# A minibinder on TraN, mutation by mutation

The most distinctive residue of this site is a tyrosine in the middle of a target strand. It offers its backbone to a neighbouring strand and its aromatic ring to whatever lies beside it. It belongs to TraN, a bacterial conjugal transfer protein, shown here as what may be a single domain. The binder is a minibinder of 68 residues.

Target sequence (TraN): MCHYVGTYCTEKWALIGCVQSKKVYCCFNSKLARIINEQGRNQLQSFQPDMWGVPENPVCRGFTPEEFQMLDFSKIDLTEFFNDIKSNLPLPADVKQGAEQKIYDYYQNVQ

Starting binder sequence: LDPLKRVLFEHAGDGFVVEVEVPGDEGDEDDPEAHAEAERLAAKYVNPPENDLRAFRRIQRTLKELAQ

Predicted complex (target, then binder):
């Protein structure tokens, strides 16, 4: 549920160089949110050319309604999300896999 | 937004910044131990398995309604 943005130095000592760094993440409230952000941002001009910003000033914001409307969900791979649901909920695998296929089919046939 | 995108939008909210301090200069690459720490820290504020399950149930309900 966290996307890695980058690393930057937070403390330097003379002659030694960087002695402390931070690794920076954009974390989301769910795996679904992370997946949509990771795969959706590269479809949109509003996040170009640097989709996640820089580690010193990360861009963790979500989508506006207008941006979200433009997303093509037939190009977003939700496999990780549905596999995780299989692990956490005792439902038949065909129920979970069927839902994934229905999302894909819905956007292919409507668009 | 169509009904399915509306559900997905409501469950694809803003991200928040999490920082993990590491000694020295470990380079630009993600570190699995630091990544796991970031997810542990974020889990103090959100419940991703519960949120994902809630999203799944709403998606399934919406798909049934669209099939009518």
């Amino acid at each position: 549920m966290c996307h890695y943005v980058g690393t930057y130095c937070t403390e330097k000592w003379a002659l030694i160089g960087c002695v402390q760094s931070k690794k920076v993440y954009c974390c989301f409230n769910s795996k679904l949110a992370r997946i949509i952000n990771e795969q959706g941002r590269n479809q949109l001009q509003s996040f170009q050319p640097d989709m996640w910003g820089v580690p010193e000033n990360p861009v963790c914001r979500g989508f506006t309604p207008e941006e979200f409307q433009m997303l093509d969900f037939s190009k977003i791979d939700l496999t990780e999300f549905f596999n995780d649901i299989k692990s956490n909920l005792p439902l038949p695998a065909d129920v979970k896999q069927g839902a994934e296929q229905k999302i894909y089919d819905y956007y292919q046939n409507v668009q | 937004l169509d009904p399915l995108k509306r559900v997905l939008f409501e469950h694809a909210g803003d991200g928040f910044v999490v920082e993990v301090e590491v000694p020295g200069d470990e380079g630009d690459e993600d570190d699995p131990e630091a990544h796991a720490e970031a997810e542990r820290l974020a889990a103090k504020y959100v419940n991703p398995p519960e949120n994902d399950l809630r999203a799944f149930r709403r998606i399934q309900r919406t798909l049934k309604e669209l099939a009518q």

Nothing here was measured in a laboratory: the structures were computed, and each effect was called from the score a structure prediction model gave the interface. Whether any of these designs really binds is unknown.

The tyrosine is target Tyr25. In the starting model, binder strand residues 16 to 22 ran alongside it, exchanging backbone hydrogen bonds with target Ser21, Lys23, Tyr25 and Cys27. Binder helix 1 placed Leu4, Leu8 and Phe9 on a greasy target surface that included Ile36, Phe68, Phe73 and Ile103. Helix 2 lay near target Met1, Cys2 and Tyr25, and helix 3 followed target Phe81, Ile103 and Tyr106. Each mutant below was built on the best design so far, which at the outset was the starting design.

## E26D and D31F

The interaction made by the E26D, D31F mutant was predicted to keep roughly the strength of the best design so far, which stayed as it was. Both mutations sit in the binder loop facing target Lys23. Glu26 had only grazed that lysine, whereas Asp26 rested against it. Phe31 kept Asp31's contact with Lys23 but gave up its negative charge. A lysine's long carbon chain can lie against an aromatic ring, which may be why the swap was tolerated.

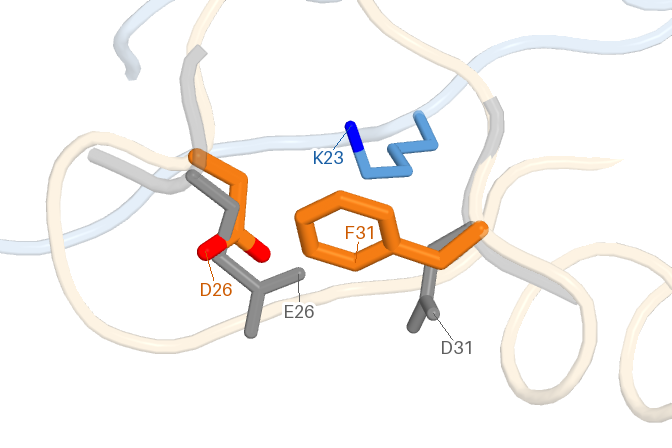
Close-up of E26D and D31F, with the old side chains in gray, the new ones in orange and target Lys23 in blue. Only one of the repeated predictions is pictured each time, with dashes for its possible hydrogen bonds; the discussion ignores those that don't recur across predictions.

## A38K and L53R

With A38K and L53R adopted, the target was predicted to be held more weakly, so the starting design was kept. Ala38, on helix 2, had touched target Tyr25; Lys38 reached both Tyr25 and Cys2. On helix 3, Arg53 still met target Leu89, as Leu53 had. Elsewhere, Val20 lost its contact with Tyr25, and two loop hydrogen bonds, to Thr7 and Tyr4, disappeared. Placing two charges against largely nonpolar neighbours may have been costly, but the pair cannot be separated.

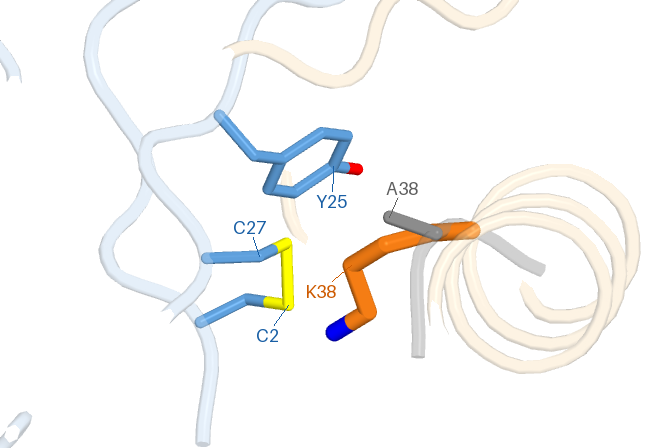
Close-up of A38K, with target Cys2, Tyr25 and Cys27.

## D28E and A34D

The computed verdict on D28E with A34D was essentially unchanged binding, and the starting design was retained. Glu28, in the loop, kept the backbone hydrogen bond to target Tyr4. Asp34, at the start of helix 2, formed a salt bridge with target Lys23 where Ala34 had made only marginal contact. Meanwhile Asp31 moved off Lys23 and Glu29 lost its hydrogen bond to Tyr4. The new charge pair was perhaps offset by those losses.

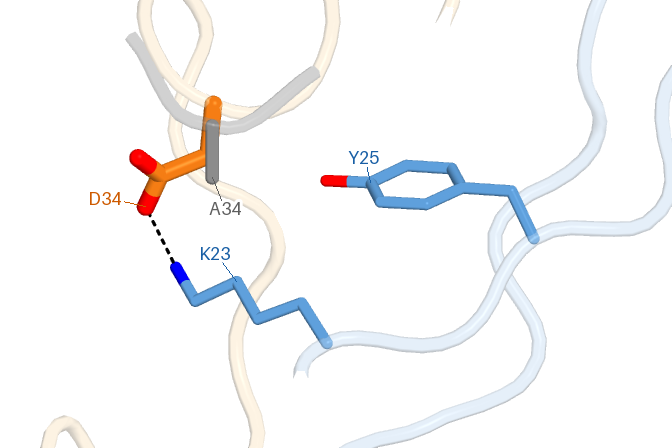
Close-up of A34D, with target Lys23 and Tyr25.

## A12E and A34M

With A12E and A34M in place, predicted binding stayed about level, and the best design so far did not change. Ala12, in the loop after helix 1, had touched target Ile36 and Phe68. Glu12 kept Phe68, left Ile36 and gained a hydrogen bond to target Asn37. Met34 settled against Lys23. The polar group at position 12 probably fitted because a polar partner was within reach.

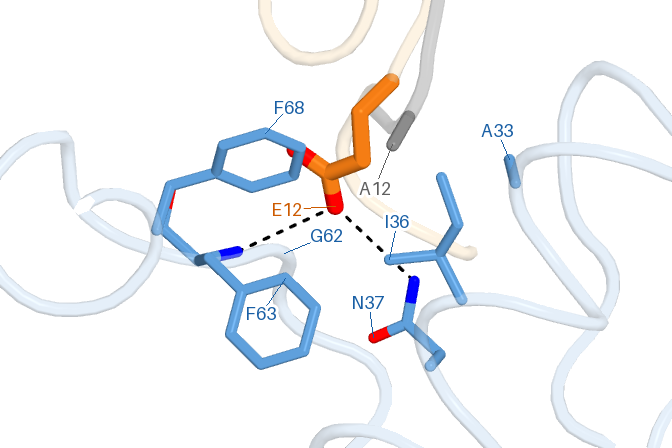
Close-up of A12E, with target Ala33, Ile36, Asn37, Gly62, Phe63 and Phe68.

## E29R and H35M

Under E29R and H35M, the predicted affinity of this binder hardly moved, and the starting design stayed in front. Arg29 preserved the loop's backbone hydrogen bonds to target Tyr4 and Lys23, which do not depend on the side chain. On helix 2, Met35 lost the hydrogen bond that His35's side chain had made to the backbone of target Cys2, yet still covered Cys2 and Tyr25. That retained nonpolar contact may have compensated.

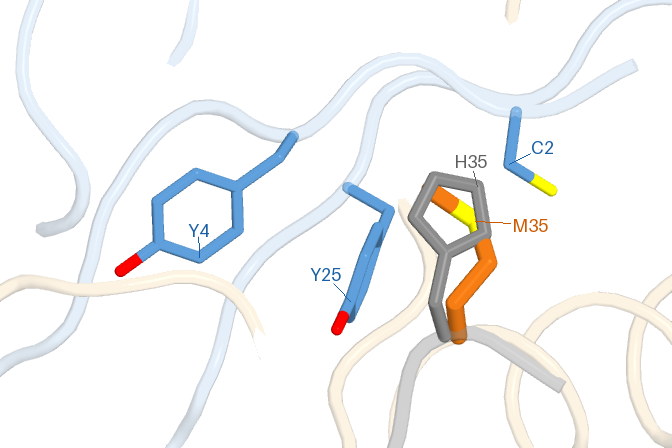
Close-up of H35M, with target Cys2, Tyr4 and Tyr25.

## E26M and I59N

Following E26M and I59N, this binder was predicted to bind the target more weakly, and the mutant was set aside. Met26 did no more than Glu26 had, brushing target Lys23. The larger change was on helix 3, where Ile59 had sat against target Phe81 and Ile103 and Asn59 held neither. Asp2 and Leu4 also lost contacts at the far end of the site. A polar asparagine is a poor replacement in such a greasy spot, which probably explains much of the drop, though the two mutations were not tested apart.

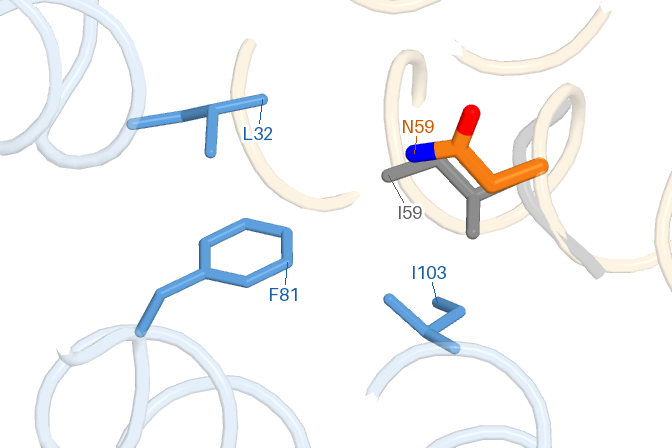
Close-up of I59N, with target Leu32, Phe81 and Ile103.

## I59L and Q60Y

The interaction made by the I59L, Q60Y mutant was predicted to be about as strong as that of the best design so far, still the starting design. Leu59 kept both of Ile59's contacts, target Phe81 and Ile103. Next to it on helix 3, Tyr60 lay against target Val95, which Gln60 had scarcely reached. Leucine and isoleucine are similar in size and greasiness, a likely reason that position 59 accepted the exchange.

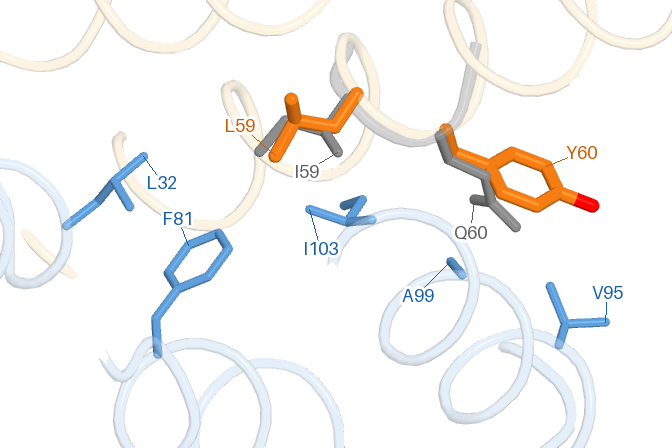
Close-up of I59L and Q60Y, with target Leu32, Phe81, Val95, Ala99 and Ile103.

## A42G and L66K

With A42G and L66K adopted, the target was predicted to be held about equally tightly, so nothing was carried forward. Gly42, on helix 2, lost Ala42's contacts with target Met1 and Cys27. Near the end of helix 3, Lys66 still lay along target Tyr106, as Leu66 had. The carbon chain of lysine can cover an aromatic ring, and alanine's single methyl may have contributed little.

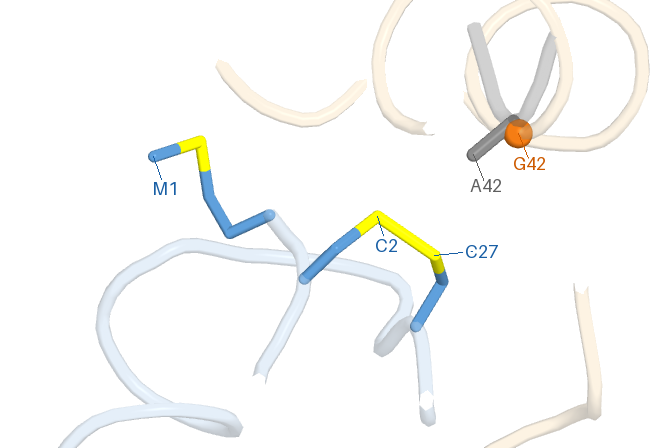
Close-up of A42G, with target Met1, Cys2 and Cys27.

## D28Q and N47D

The predicted verdict on D28Q with N47D was binding much as before, and the starting design remained the reference. Gln28 kept the loop's backbone hydrogen bond to target Tyr4, and its side chain added one to the backbone of Thr7. Asp47, just before helix 3, stayed at the margin near target Asn29, as Asn47 had. The contacts do not explain why the added hydrogen bond brought no visible benefit.

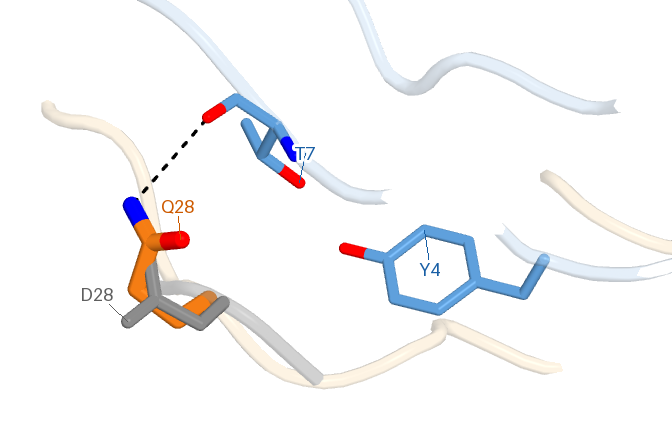
Close-up of D28Q, with target Tyr4 and Thr7.

## E26Y and E39S

With E26Y and E39S in place, binding was predicted to stay roughly level, and the best design so far was unchanged. Tyr26 gained a contact with target Lys23. On helix 2, Glu39 had made a side-chain hydrogen bond to the backbone of target Met1 and touched Cys2; the shorter Ser39 only skimmed both. The new contact at one position may have balanced the loss at the other.

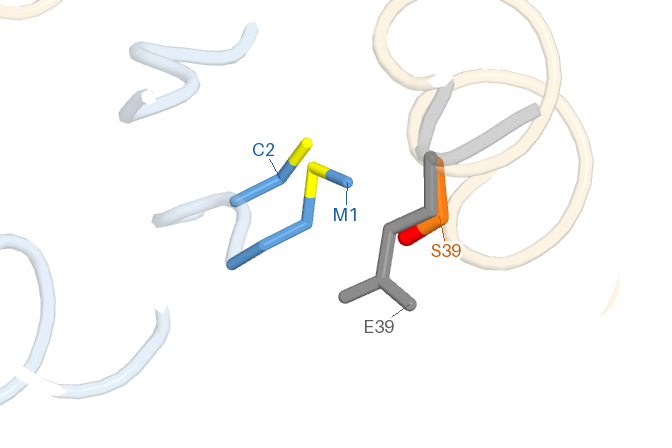
Close-up of E39S, with target Met1 and Cys2.

## L8F and P48A

Under L8F and P48A, the predicted affinity of this binder moved upward, and the mutant became the best design so far. On helix 1, Leu8 had touched target Ile36, Phe68 and Phe73. Phe8 kept all three and added Leu32, Leu78 and Ile103. Ala48, at the start of helix 3, kept Pro48's contact with target Met1 and gained Ser30. A larger aromatic side chain suits this greasy pocket, so Phe8 probably helped, but P48A was never tested without it.

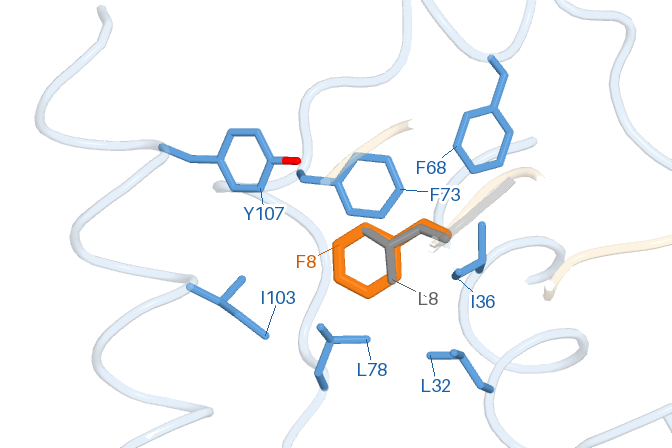
Close-up of L8F, with target Leu32, Ile36, Phe68, Phe73, Leu78, Ile103 and Tyr107.

## A12L and A48L

Following A12L and A48L, this binder was predicted to bind more weakly, so the design with Phe8 and Ala48 was kept. Leu12 held target Ala33 and Ile36 but exchanged Phe68 for Phe63. Leu48 had the same neighbours as Ala48, target Met1 and Ser30. Nearby, Phe8 lost Ile103 and Ile59 lost Phe81. Together, the two bulkier side chains may have disturbed better contacts, though which one mattered is unclear.

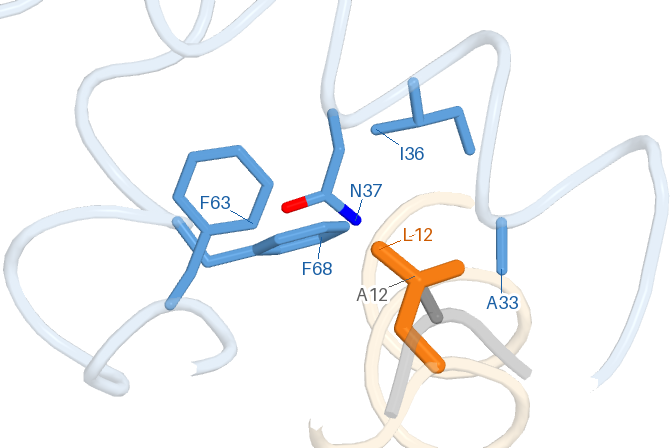
Close-up of A12L, with target Ala33, Ile36, Asn37, Phe63 and Phe68.

## D2N and I59T

The interaction made by the D2N, I59T mutant was predicted to keep about the strength of the best design so far, which was not replaced. Asn2, near the binder's start, slipped to the fringe of target Tyr106 and Val110. Thr59 kept Ile103 but released Phe81. Threonine still carries a methyl group, which may be why it was tolerated. The contacts lost by Leu4, Phe8 and Leu63 would have suggested a poorer result, and nothing in the model settles that.

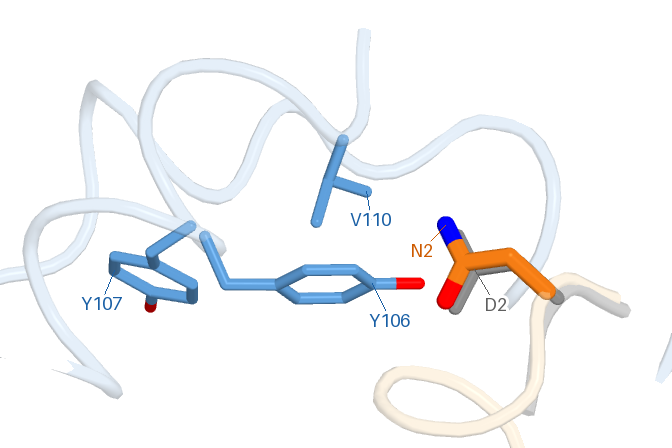
Close-up of D2N, with target Tyr106, Tyr107 and Val110.

## G13P and V18I

With G13P and V18I adopted, the target was predicted to be held more tightly, and both mutations were carried forward. Gly13, in the loop before the binder strand, had only grazed the target; Pro13 rested against Asn29. In the strand, Ile18 kept Val18's backbone pairing with target Tyr25 and its contact with Cys27. Isoleucine adds a little greasy surface and proline stiffens a loop, so either could have helped. The contacts do not divide the credit.

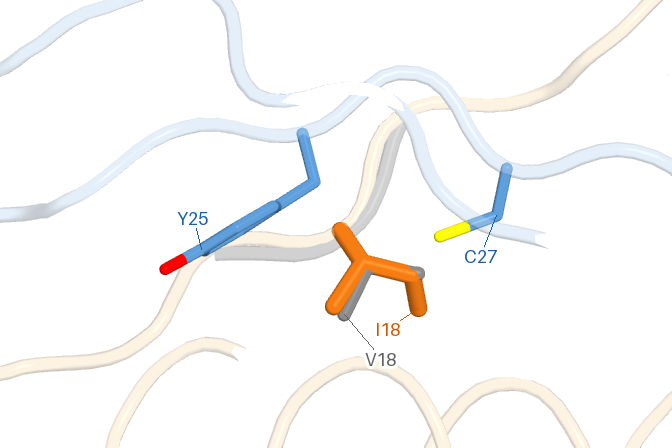
Close-up of V18I, with target Tyr25 and Cys27.

## L4Q and I18F

The computed verdict on L4Q with I18F was greatly reduced binding, and the mutant was dropped. Leu4, on helix 1, had been buried against target Ile103, Tyr106 and Tyr107; Gln4 held none of them. Asp2 lost its contacts with the same two tyrosines. Phe18 kept the strand pairing with Tyr25 and the contact with Cys27. Polar glutamine probably suited the greasy surface badly, but a share of the loss may belong to Phe18.

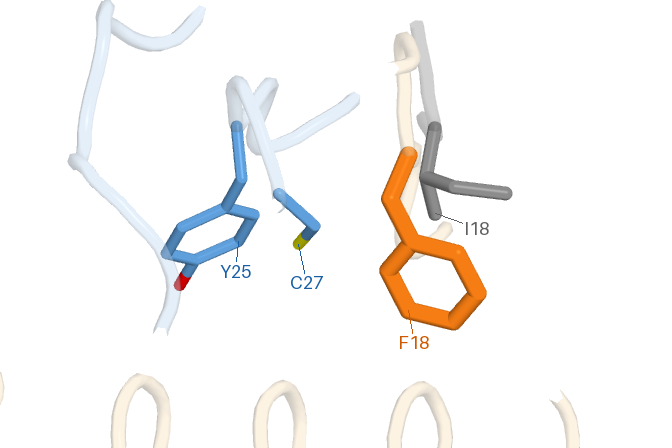
Close-up of I18F, with target Tyr25 and Cys27.

## K5R and L63A

With K5R and L63A in place, predicted binding stayed about level, leaving the best design so far as it was. Arg5, on helix 1, kept Lys5's side-chain hydrogen bonds to the backbone of target Gln69 and Leu71 and added Phe68. On helix 3, Ala63 gave up Leu63's contacts with target Ala99 and Ile103, only brushing Lys102. Arginine keeps lysine's positive charge and reach, which may have helped to cover that loss.

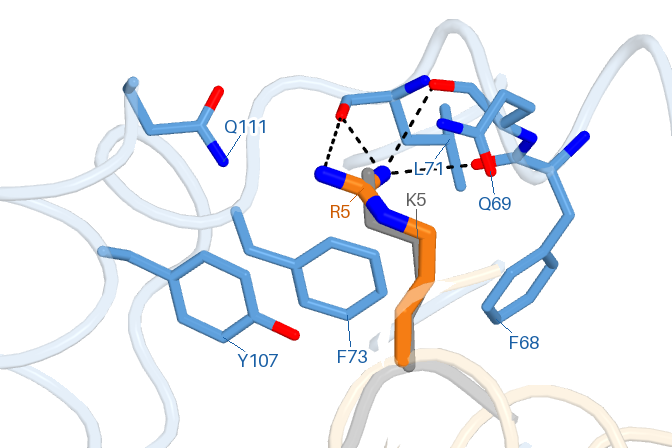
Close-up of K5R, with target Phe68, Gln69, Leu71, Phe73, Tyr107 and Gln111.

## D2E and K5M

Under D2E and K5M, the predicted affinity of this binder barely moved, and no change was carried forward. Glu2 formed hydrogen bonds to both target Tyr106 and Tyr107, where Asp2 had bonded only to Tyr107. Met5 lost Lys5's side-chain hydrogen bonds to Gln69 and Leu71 but stayed against Phe68, Phe73 and Tyr107. Its nonpolar chain suits those rings, which may have softened the loss.

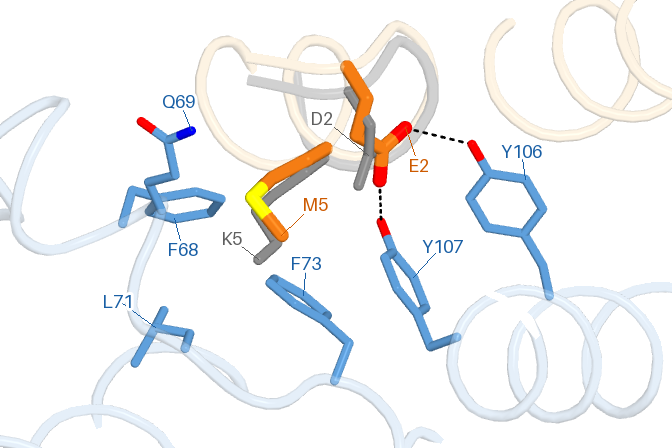
Close-up of D2E and K5M, with target Phe68, Gln69, Leu71, Phe73, Tyr106 and Tyr107.

## I18Y and E19D

Following I18Y and E19D, this binder was predicted to bind the target more weakly, and the mutant was not kept. Tyr18 retained Ile18's pairing with target Tyr25 and its contact with Cys27. Asp19 kept the salt bridge to target Lys22 but lost Glu19's hydrogen bond to Tyr8, probably because its side chain is shorter. How much Tyr18 contributed cannot be read from the contacts.

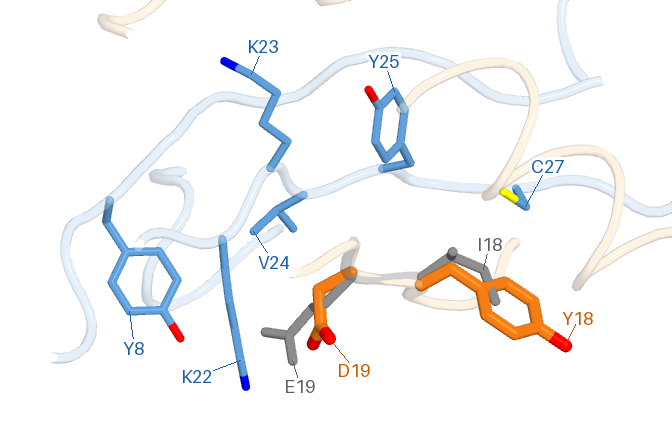
Close-up of I18Y and E19D, with target Tyr8, Lys22, Lys23, Val24, Tyr25 and Cys27.

## The final design

The overall best was therefore the starting design carrying L8F, G13P, V18I and P48A. It was predicted to bind far better than the start.

Final binder sequence: LDPLKRVFFEHAPDGFVIEVEVPGDEGDEDDPEAHAEAERLAAKYVNAPENDLRAFRRIQRTLKELAQ

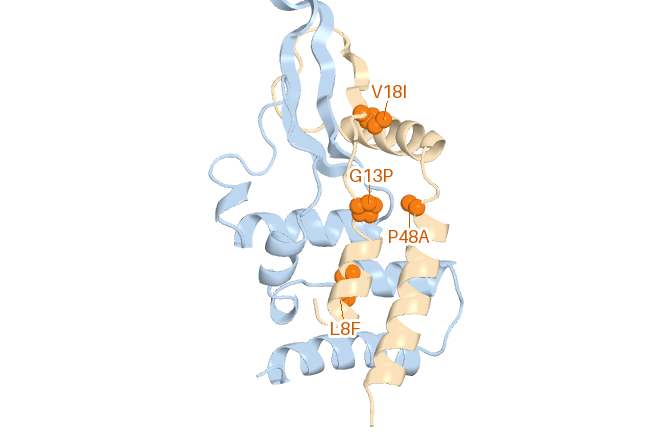
The whole final complex, target in pale blue and binder in pale orange, with the side chains that differ from the start as orange spheres.

## What this target wants from a binder

The predictions favor a binder strand paired with the target strand through Tyr25, with a branched aliphatic side chain at position 18. Both aromatic replacements there accompanied weaker predictions, though each had a partner that lost contacts. Glutamate at 19 is the safer choice, since it reaches both Lys22 and Tyr8.

On helix 1, they favor greasy side chains: leucine at 4, against Ile103 and the two tyrosines, and phenylalanine at 8, deep among Ile36, Phe68 and Phe73. Position 5 tolerated lysine, arginine or methionine, all long enough to reach the neighbouring rings. On helix 3, position 59 wants at least some nonpolar surface facing Ile103: leucine and threonine passed, while asparagine came with a loss.

The loop near Lys23 and the edge of helix 2 were forgiving, so mutations there offered little predicted gain. What the predictions advise against is a polar side chain at position 4 or asparagine at 59, and, more tentatively, added charge at 38 and 53 or leucines at 12 and 48, pairs that were never separated.